Mutational analysis of a minibinder against a RelE/StbE family toxin

The target is a bacterial addiction module toxin of the RelE/StbE family, and the binder is a 72-residue miniprotein. All structures and binding outcomes here are predicted, and none has been measured.

Target sequence: MVYQIVILSKAFHSLESLDKLTAKRILDKLSWLSQNFDNITHSPLKDAFSGTYKLRVGEWRVIYSFDVDKRVITVHLIGHRRDIYKLH

Starting design: SDPAAEFFELLRFFQPEAQAGALKILLGVVPTLEEKRRVLDELEARVEASDLSPSQKADFLAAIERIRKALQ

Folding the sequences together gives this model.
Amino acid sequence: MVYQIVILSKAFHSLESLDKLTAKRILDKLSWLSQNFDNITHSPLKDAFSGTYKLRVGEWRVIYSFDVDKRVITVHLIGHRRDIYKLH
Amino acid sequence: SDPAAEFFELLRFFQPEAQAGALKILLGVVPTLEEKRRVLDELEARVEASDLSPSQKADFLAAIERIRKALQ
């Protein structure tokens, strides 16, 4: 089942700051996540990030949540694996 | 491969608020202004010919036009 993607403004600003090939890879992986949503095991986060999940794109991480009823994936944060958990 | 086809299949899964910004990012991998304009023309044609709903087409076409104007 295909999900629609929403990108929150702070995640969009992060995408805009990346080199263009990295940004494209992240967008490609988000499209993949949308199309394969029901077929994968989502990787939940804990503590301050409870209720969200991580998507790996090389050294980069996408923090997302989803609504099964609306079939929407919401992208909250995008950042390098060394830095992403420091943004909260 | 065909950038317009790739961009169409990718962007059709984004809600309208994200489509223009995502398109701007995707065009960043297209090397010249002339090629960017060609990709936008081809993408527009794909949207018009697609099986998207009328409102989905209208939103997608508006995102394309916003980016086309930004290239001028």
């Amino acid at each position: 089942m295909v999900y629609q993607i929403v990108i929150l403004s702070k995640a969009f600003h992060s995408l805009e700051s990346l080199d263009k090939l990295t940004a494209k890879r992240i967008l490609d992986k988000l499209s993949w996540l949308s199309q394969n949503f029901d077929n994968i095991t989502h990787s939940p986060l804990k503590d301050a990030f409870s209720g969200t999940y991580k998507l790996r794109v090389g050294e980069w991480r996408v923090i997302y949540s989803f609504d099964v009823d609306k079939r929407v994936i919401t992208v909250h944060l995008i950042g390098h694996r060394r830095d992403i958990y420091k943004l909260h | 491969s065909d950038p317009a086809a790739e961009f169409f299949e990718l962007l059709r899964f984004f809600q309208p608020e994200a489509q223009a910004g995502a398109l701007k990012i995707l065009l960043g991998v297209v090397p010249t202004l002339e090629e960017k304009r060609r990709v936008l023309d081809e993408l527009e044609a794909r949207v018009e010919a697609s099986d998207l709903s009328p409102s989905q087409k209208a939103d997608f076409l508006a995102a394309i036009e916003r980016i086309r104007k930004a290239l001028q």

The binder meets the toxin with two helices and their connecting loop. Its Phe13 and Gln15 form backbone hydrogen bonds with Ile5 in a target strand. The first binder helix lies against target Lys24, Leu27, Asp28 and Ser31, while the second covers a hydrophobic patch around target Phe12, Leu15 and Leu27 and extends to Lys20. This design is the initial reference, and any mutant that ranks better than the reference replaces it.

1. G21A adds a methyl group in the second helix, where binder Gly21 only grazes target Phe12. The mutant ranks far worse. Ala21 rests against the ring, so the loss may mean that a side chain here crowds the helix's approach.

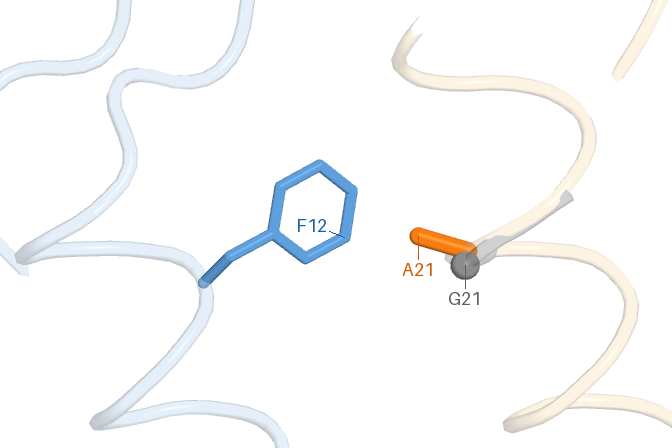
G21A beside target Phe12, with the old residue in gray, the new one in orange and the target in blue. These views use one predicted model apiece and draw its polar contacts as dashes; the text goes by what most predictions agree on, which may be fewer bonds.

2. F13L and A18Y alter both sides of the loop, where binder Phe13 touches target Val2 and Gln35, and binder Ala18 touches target Phe12. The pair is predicted to bind worse. Leu13 keeps the backbone bond and shifts to target Ser31, while Tyr18 lies on target Val6 and Ile7. Binder Ala22 also parts from target Leu27. Poorer coverage of the hydrophobic patch may be responsible.

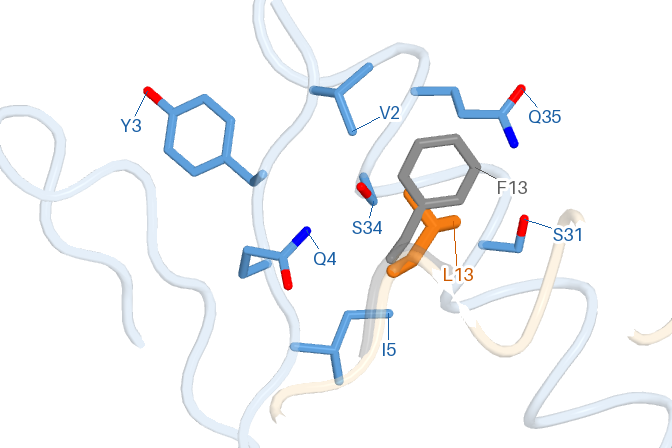
F13L with target Val2, Ile5, Ser31 and Gln35.

3. A18L enlarges the residue facing target Phe12, and V29E puts an acid in place of a valine lying against target Lys20 and Lys24. In silico, this mutant underperforms badly. No reliable complex emerges, leaving the cause unclear despite the apparent charge match.

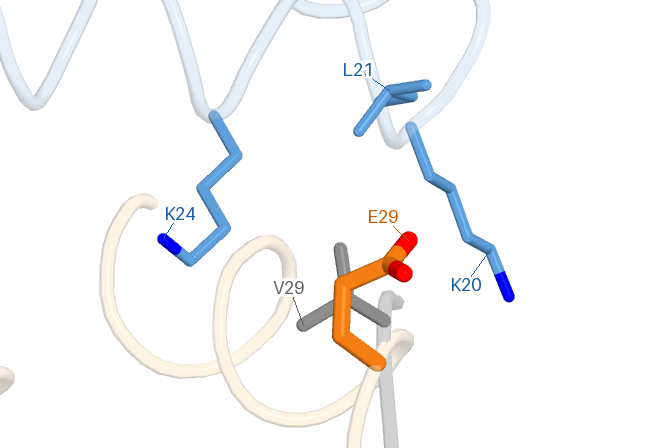
V29E near target Lys20, Leu21 and Lys24.

4. A22Y replaces an alanine touching target Leu27, and I25L reshapes a side chain seated among target Phe12, Leu15, Ala23 and Leu27. Predicted binding is far worse. The binder cannot be placed with confidence, so crowding of the patch is only a guess.

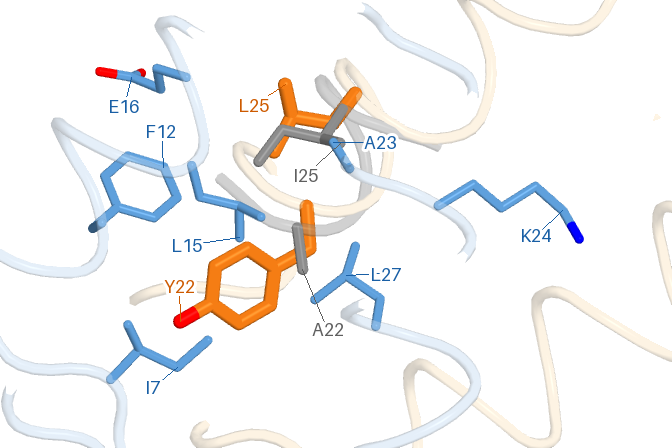
A22Y and I25L among target Phe12, Leu15, Ala23 and Leu27.

5. E6K reverses the charge of binder Glu6, which forms a salt bridge from the first helix to target Lys24 but also lies near target Asp28. The mutant ranks far worse than the reference. Lys6 finds no stable partner, suggesting that the bridge outweighs any repulsion between the acids.

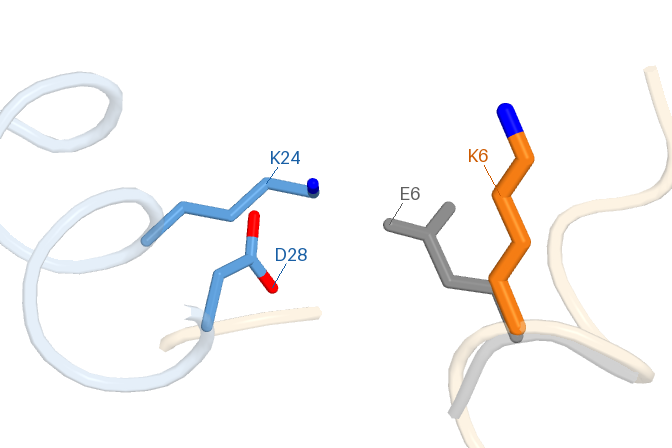
E6K with target Lys24 and Asp28.

6. A18R puts a long, basic side chain early in the second helix, where alanine contacts target Phe12. This mutant ranks better and becomes the reference. Arg18 retains that contact and hydrogen-bonds to target Ser9 and the Ile7 backbone, to which binder Gln15 now bonds as well. These additions probably more than repay the fading contact between binder Ala22 and target Leu27.

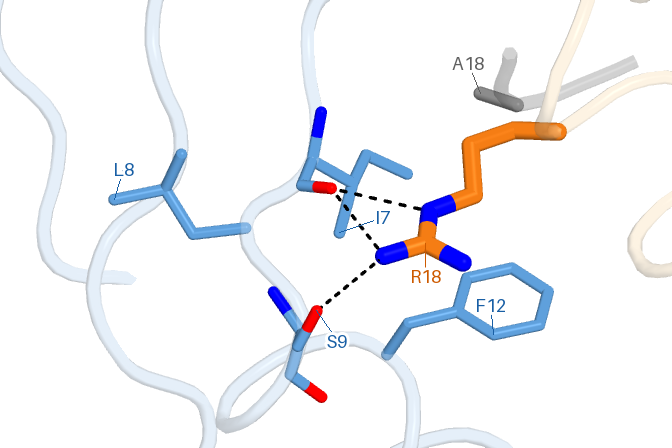
A18R with target Ile7, Leu8, Ser9 and Phe12.

7. Q15N shortens a loop residue running along target Ile5, Val6 and Ile7, while I25L changes one now resting on target Leu15, Ala23 and Leu27. Together they underperform in silico. Asn15 preserves the strand contacts, whereas Leu25 exchanges target Ala23 for Phe12 and Glu16, making that altered fit the likelier cause.

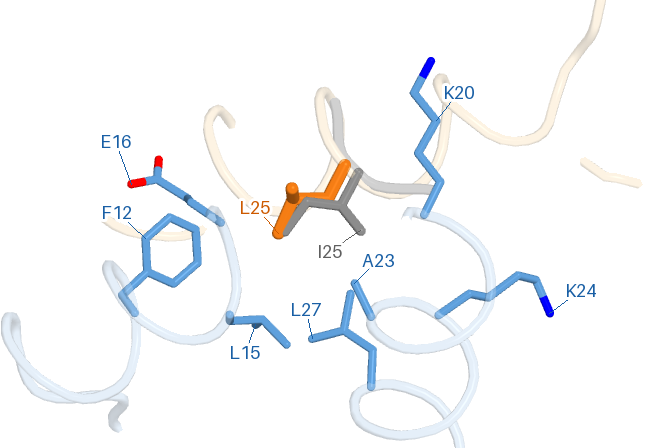
I25L among target Phe12, Leu15, Glu16, Ala23 and Leu27.

8. L26Y replaces a leucine lying across target Lys24 and Leu27, and G28D replaces a glycine that skims target Lys20. The mutant is predicted to bind far worse. Tyr26 keeps both neighbours and hydrogen-bonds to target Asp28, while the new aspartate meets Lys20 through packing and a backbone hydrogen bond. These contacts do not explain the loss.

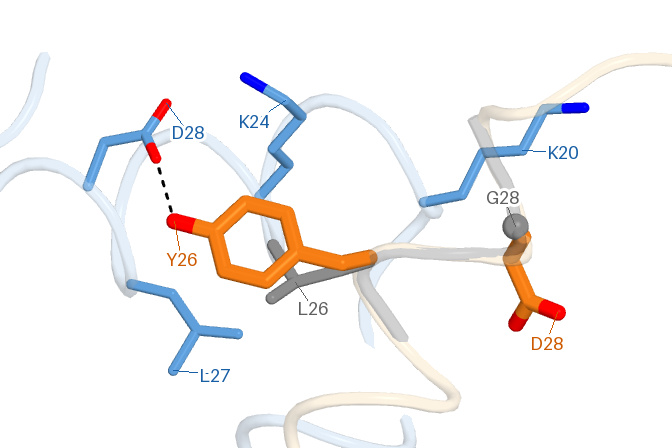
L26Y and G28D with target Lys20, Lys24, Leu27 and Asp28.

9. I25L is paired with V29M, changing the isoleucine on target Leu15, Ala23 and Leu27 and the valine on target Lys20, Leu21 and Lys24. The combination ranks far worse. Leu25 reaches only target Leu15 and Glu16, and Met29 loses Leu21, so the second helix may sit less snugly.

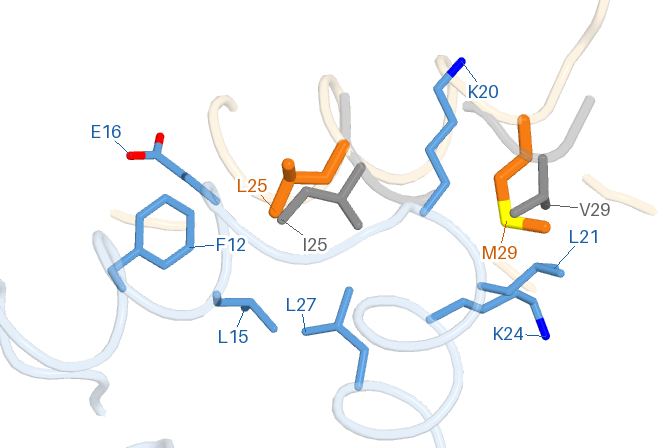
I25L and V29M with target Leu15, Glu16, Lys20, Leu21, Lys24 and Leu27.

10. F14Q introduces a polar group where the loop's phenylalanine nestles against target Ile5, Ile7 and Leu27, and R18A removes the arginine bonded to target Ile7 and Ser9. This mutant underperforms by a wide margin and has no dependable bound arrangement. Since the starting design docks with Ala18, losing the aromatic ring probably contributes.

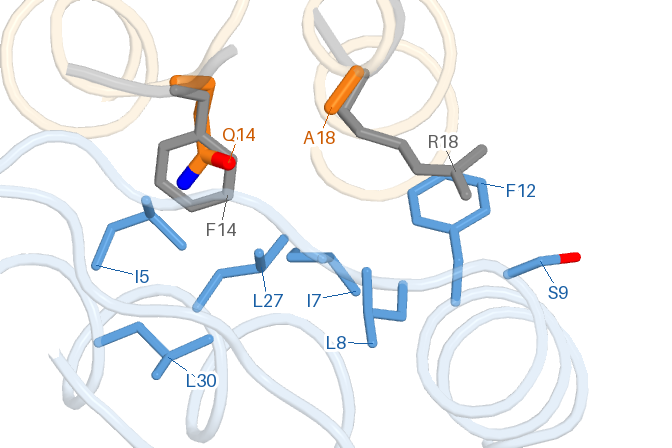
F14Q and R18A with target Ile5, Ile7, Ser9, Phe12 and Leu27.

11. I25F enlarges the side chain on target Leu15, Ala23 and Leu27, while V29G removes the one on target Lys20, Leu21 and Lys24. The ranking is far worse, and the binder's placement is uncertain. Excess bulk, lost packing or a less stable helix could each contribute.

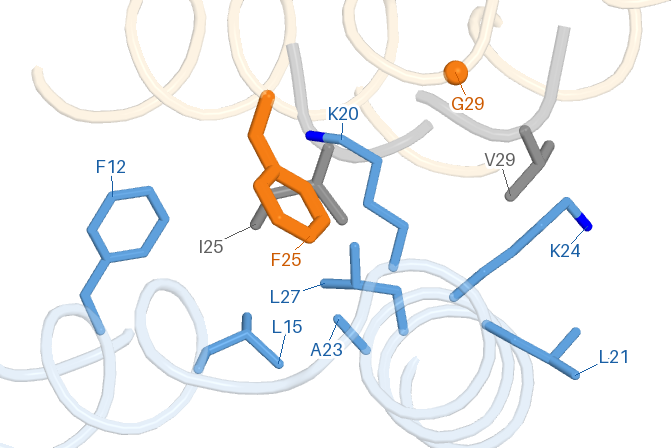
I25F and V29G near target Leu15, Lys20, Leu21, Ala23, Lys24 and Leu27.

12. R18F substitutes an aromatic ring for the arginine that contacts target Ile7, Ser9 and Phe12. The mutant is predicted to bind far worse. Phe18 settles on target Val6 and Ile7 without the arginine's hydrogen bonds, and binder Gln15 loses its bond to Ile7. Packing alone apparently cannot replace this polar network.

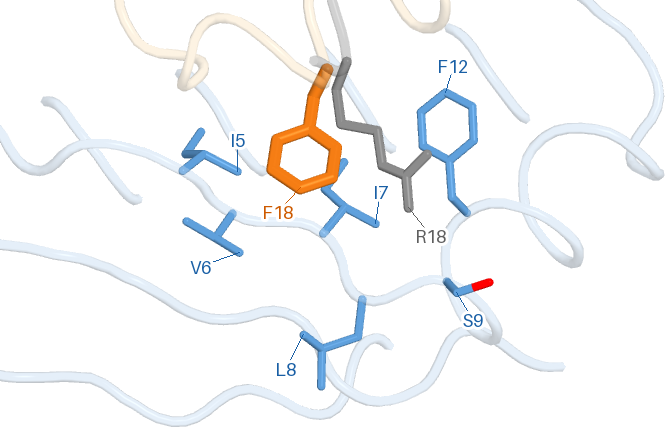
R18F with target Val6, Ile7, Ser9 and Phe12.

13. E6Q neutralizes the partner of target Lys24, and Q15W enlarges the loop residue along target Ile5, Val6 and Ile7. The pair ranks far worse. Gln6 merely brushes Lys24, while Trp15 spreads over target Gln4, Val6 and Val72, keeping the Ile5 bond but losing that to Ile7. The missing salt bridge is a plausible cause, as in E6K, although either mutation may contribute.

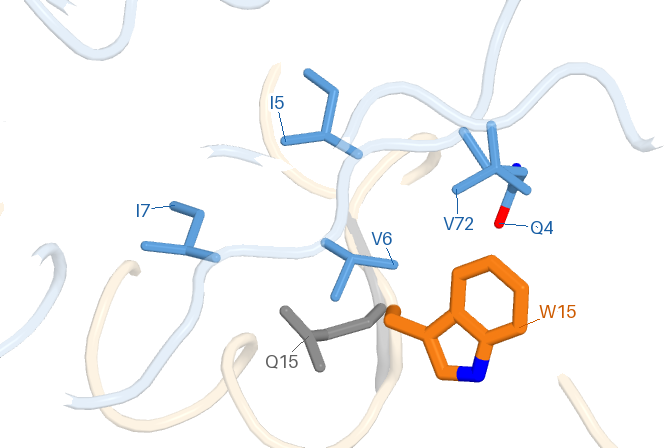
Q15W with target Gln4, Ile5, Val6, Ile7 and Val72.

14. F13A removes the ring touching target Val2 and Gln35, and A22L extends a side chain that scarcely reaches target Phe12 and Leu27. The mutant outperforms the reference in silico, and both mutations are carried forward. Ala13 keeps the backbone bond to target Ile5, and Leu22 bridges Phe12 and Leu27. Binder Phe14 gains target Leu30, while binder Ile25 trades target Ala23 and Leu27 for Glu16. Better filling of the patch may explain the gain, but neither mutation is tested alone.

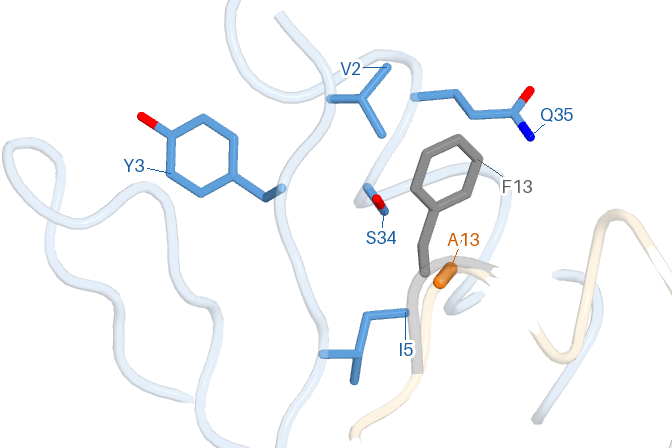
F13A near target Val2, Ile5 and Gln35.

15. L10K adds a charge where the first helix touches target Leu27, and R18L replaces the arginine bonded to target Ile7 and Ser9. Predicted binding is worse. Lys10 touches target Ser31 and forms a salt bridge with Asp28, but approaches the like-charged Lys24. Leu18 contacts target Ile7 and Phe12 without hydrogen bonds. Repulsion and lost bonding may both matter.

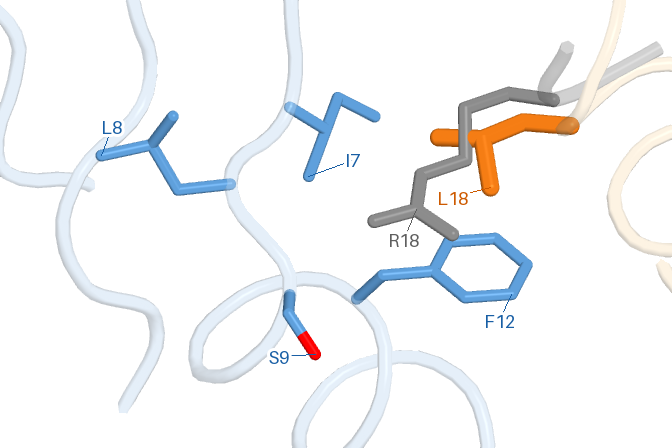
R18L with target Ile7, Ser9 and Phe12.

16. Q15N, now alone, shortens the glutamine beside target Ile5, Val6 and Ile7. It ranks about the same, so the reference keeps Gln15. Asn15 reproduces the contacts, which points to I25L as the liability in mutant 7, although the background differs.

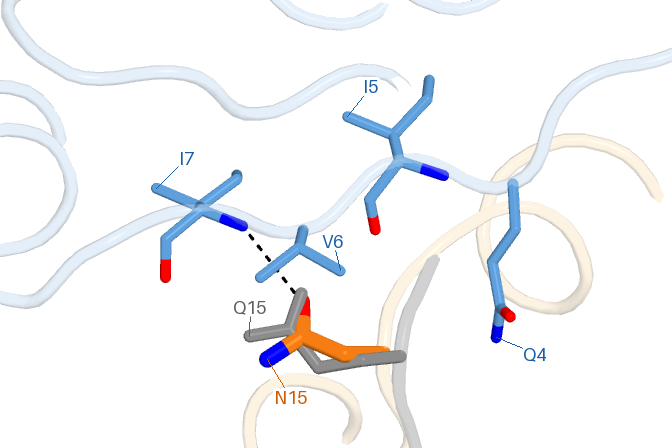
Q15N along target Gln4, Ile5, Val6 and Ile7.

17. E6R reverses the charge facing target Lys24, and R18W places an indole at the position contacting target Ile7, Ser9 and Phe12. The mutant underperforms heavily in silico. Arg6 pairs with target Asp28 instead, while Trp18 keeps its neighbours and the Ile7 hydrogen bond but loses the bond to Ser9. The new interactions seem poor substitutes for the old.

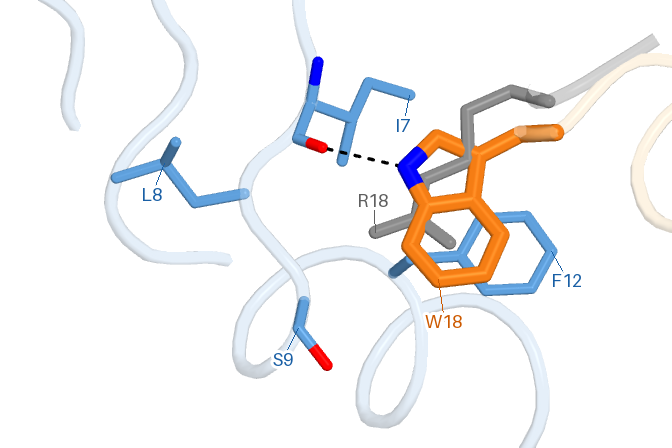
R18W beside target Ile7, Ser9 and Phe12.

18. L10I changes the branching of the leucine on target Leu27, and G28N adds a side chain where glycine lightly touches target Lys20. This mutant ranks better and becomes the reference. Ile10 contacts target Ser31, and Asn28 lies against Lys20. Binder Ala13 and Arg18 gain packing on target Ile5 and Ile7, respectively. Binder Glu6 is no longer close to target Asp28, though binder Val29 loses target Leu21. A subtle reseating may account for the gain, which cannot be assigned to either mutation.

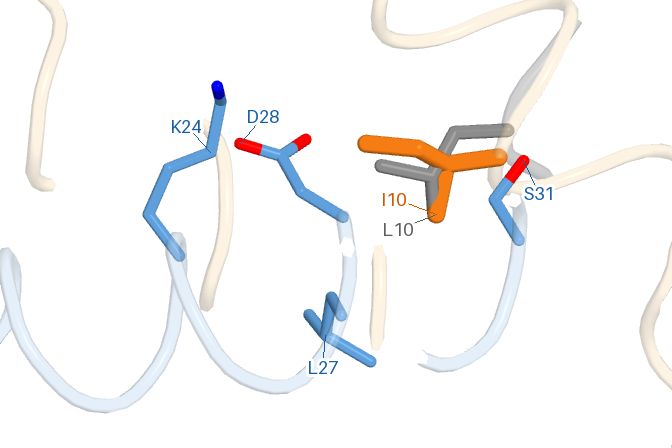
L10I with target Lys24, Leu27, Asp28 and Ser31.

Mutant 18 is the best design overall, carrying L10I, F13A, A18R, A22L and G28N. It ranks far better than the start, and its interface is predicted with confidence.

Final design: SDPAAEFFEILRAFQPERQAGLLKILLNVVPTLEEKRRVLDELEARVEASDLSPSQKADFLAAIERIRKALQ

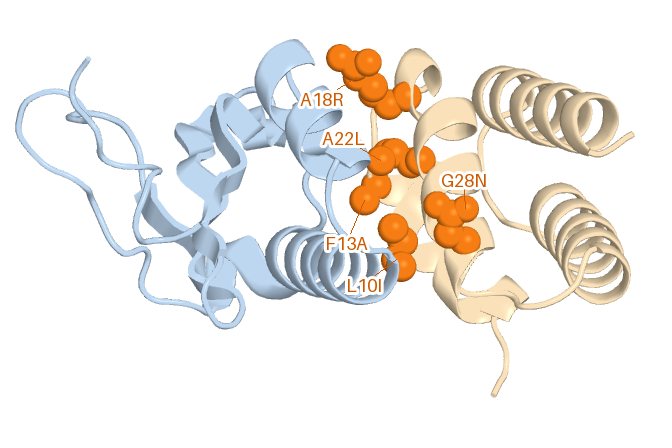
The final complex, with the target in pale blue, the binder in pale orange and the side chains that differ from the start as orange spheres.

The predictions favor a binder that hydrogen-bonds to the target strand while filling the adjacent hydrophobic patch. Along the strand, binder positions 13 and 15 supply backbone bonds, with alanine sufficient at 13 and glutamine or asparagine suitable at 15. Arginine is preferred at 18, where it reaches target Ile7, Ser9 and Phe12. The patch is best served by nonpolar binder residues Phe14, Leu22, Ile25 and Leu26, with Val29 at its edge. An acid at binder position 6 complements target Lys24, and glycine is preferred to alanine at 21. Binder Ile10 and Asn28 are supported only as a pair, as are Ala13 and Leu22.

The clearest things to avoid in the binder are a positive charge at 6, added bulk at 21 and a hydrophobic replacement for Arg18. Leucine or phenylalanine at 25, glutamine at 14 and the replacements tried for Val29 also look unfavorable, although that evidence comes only from double mutants.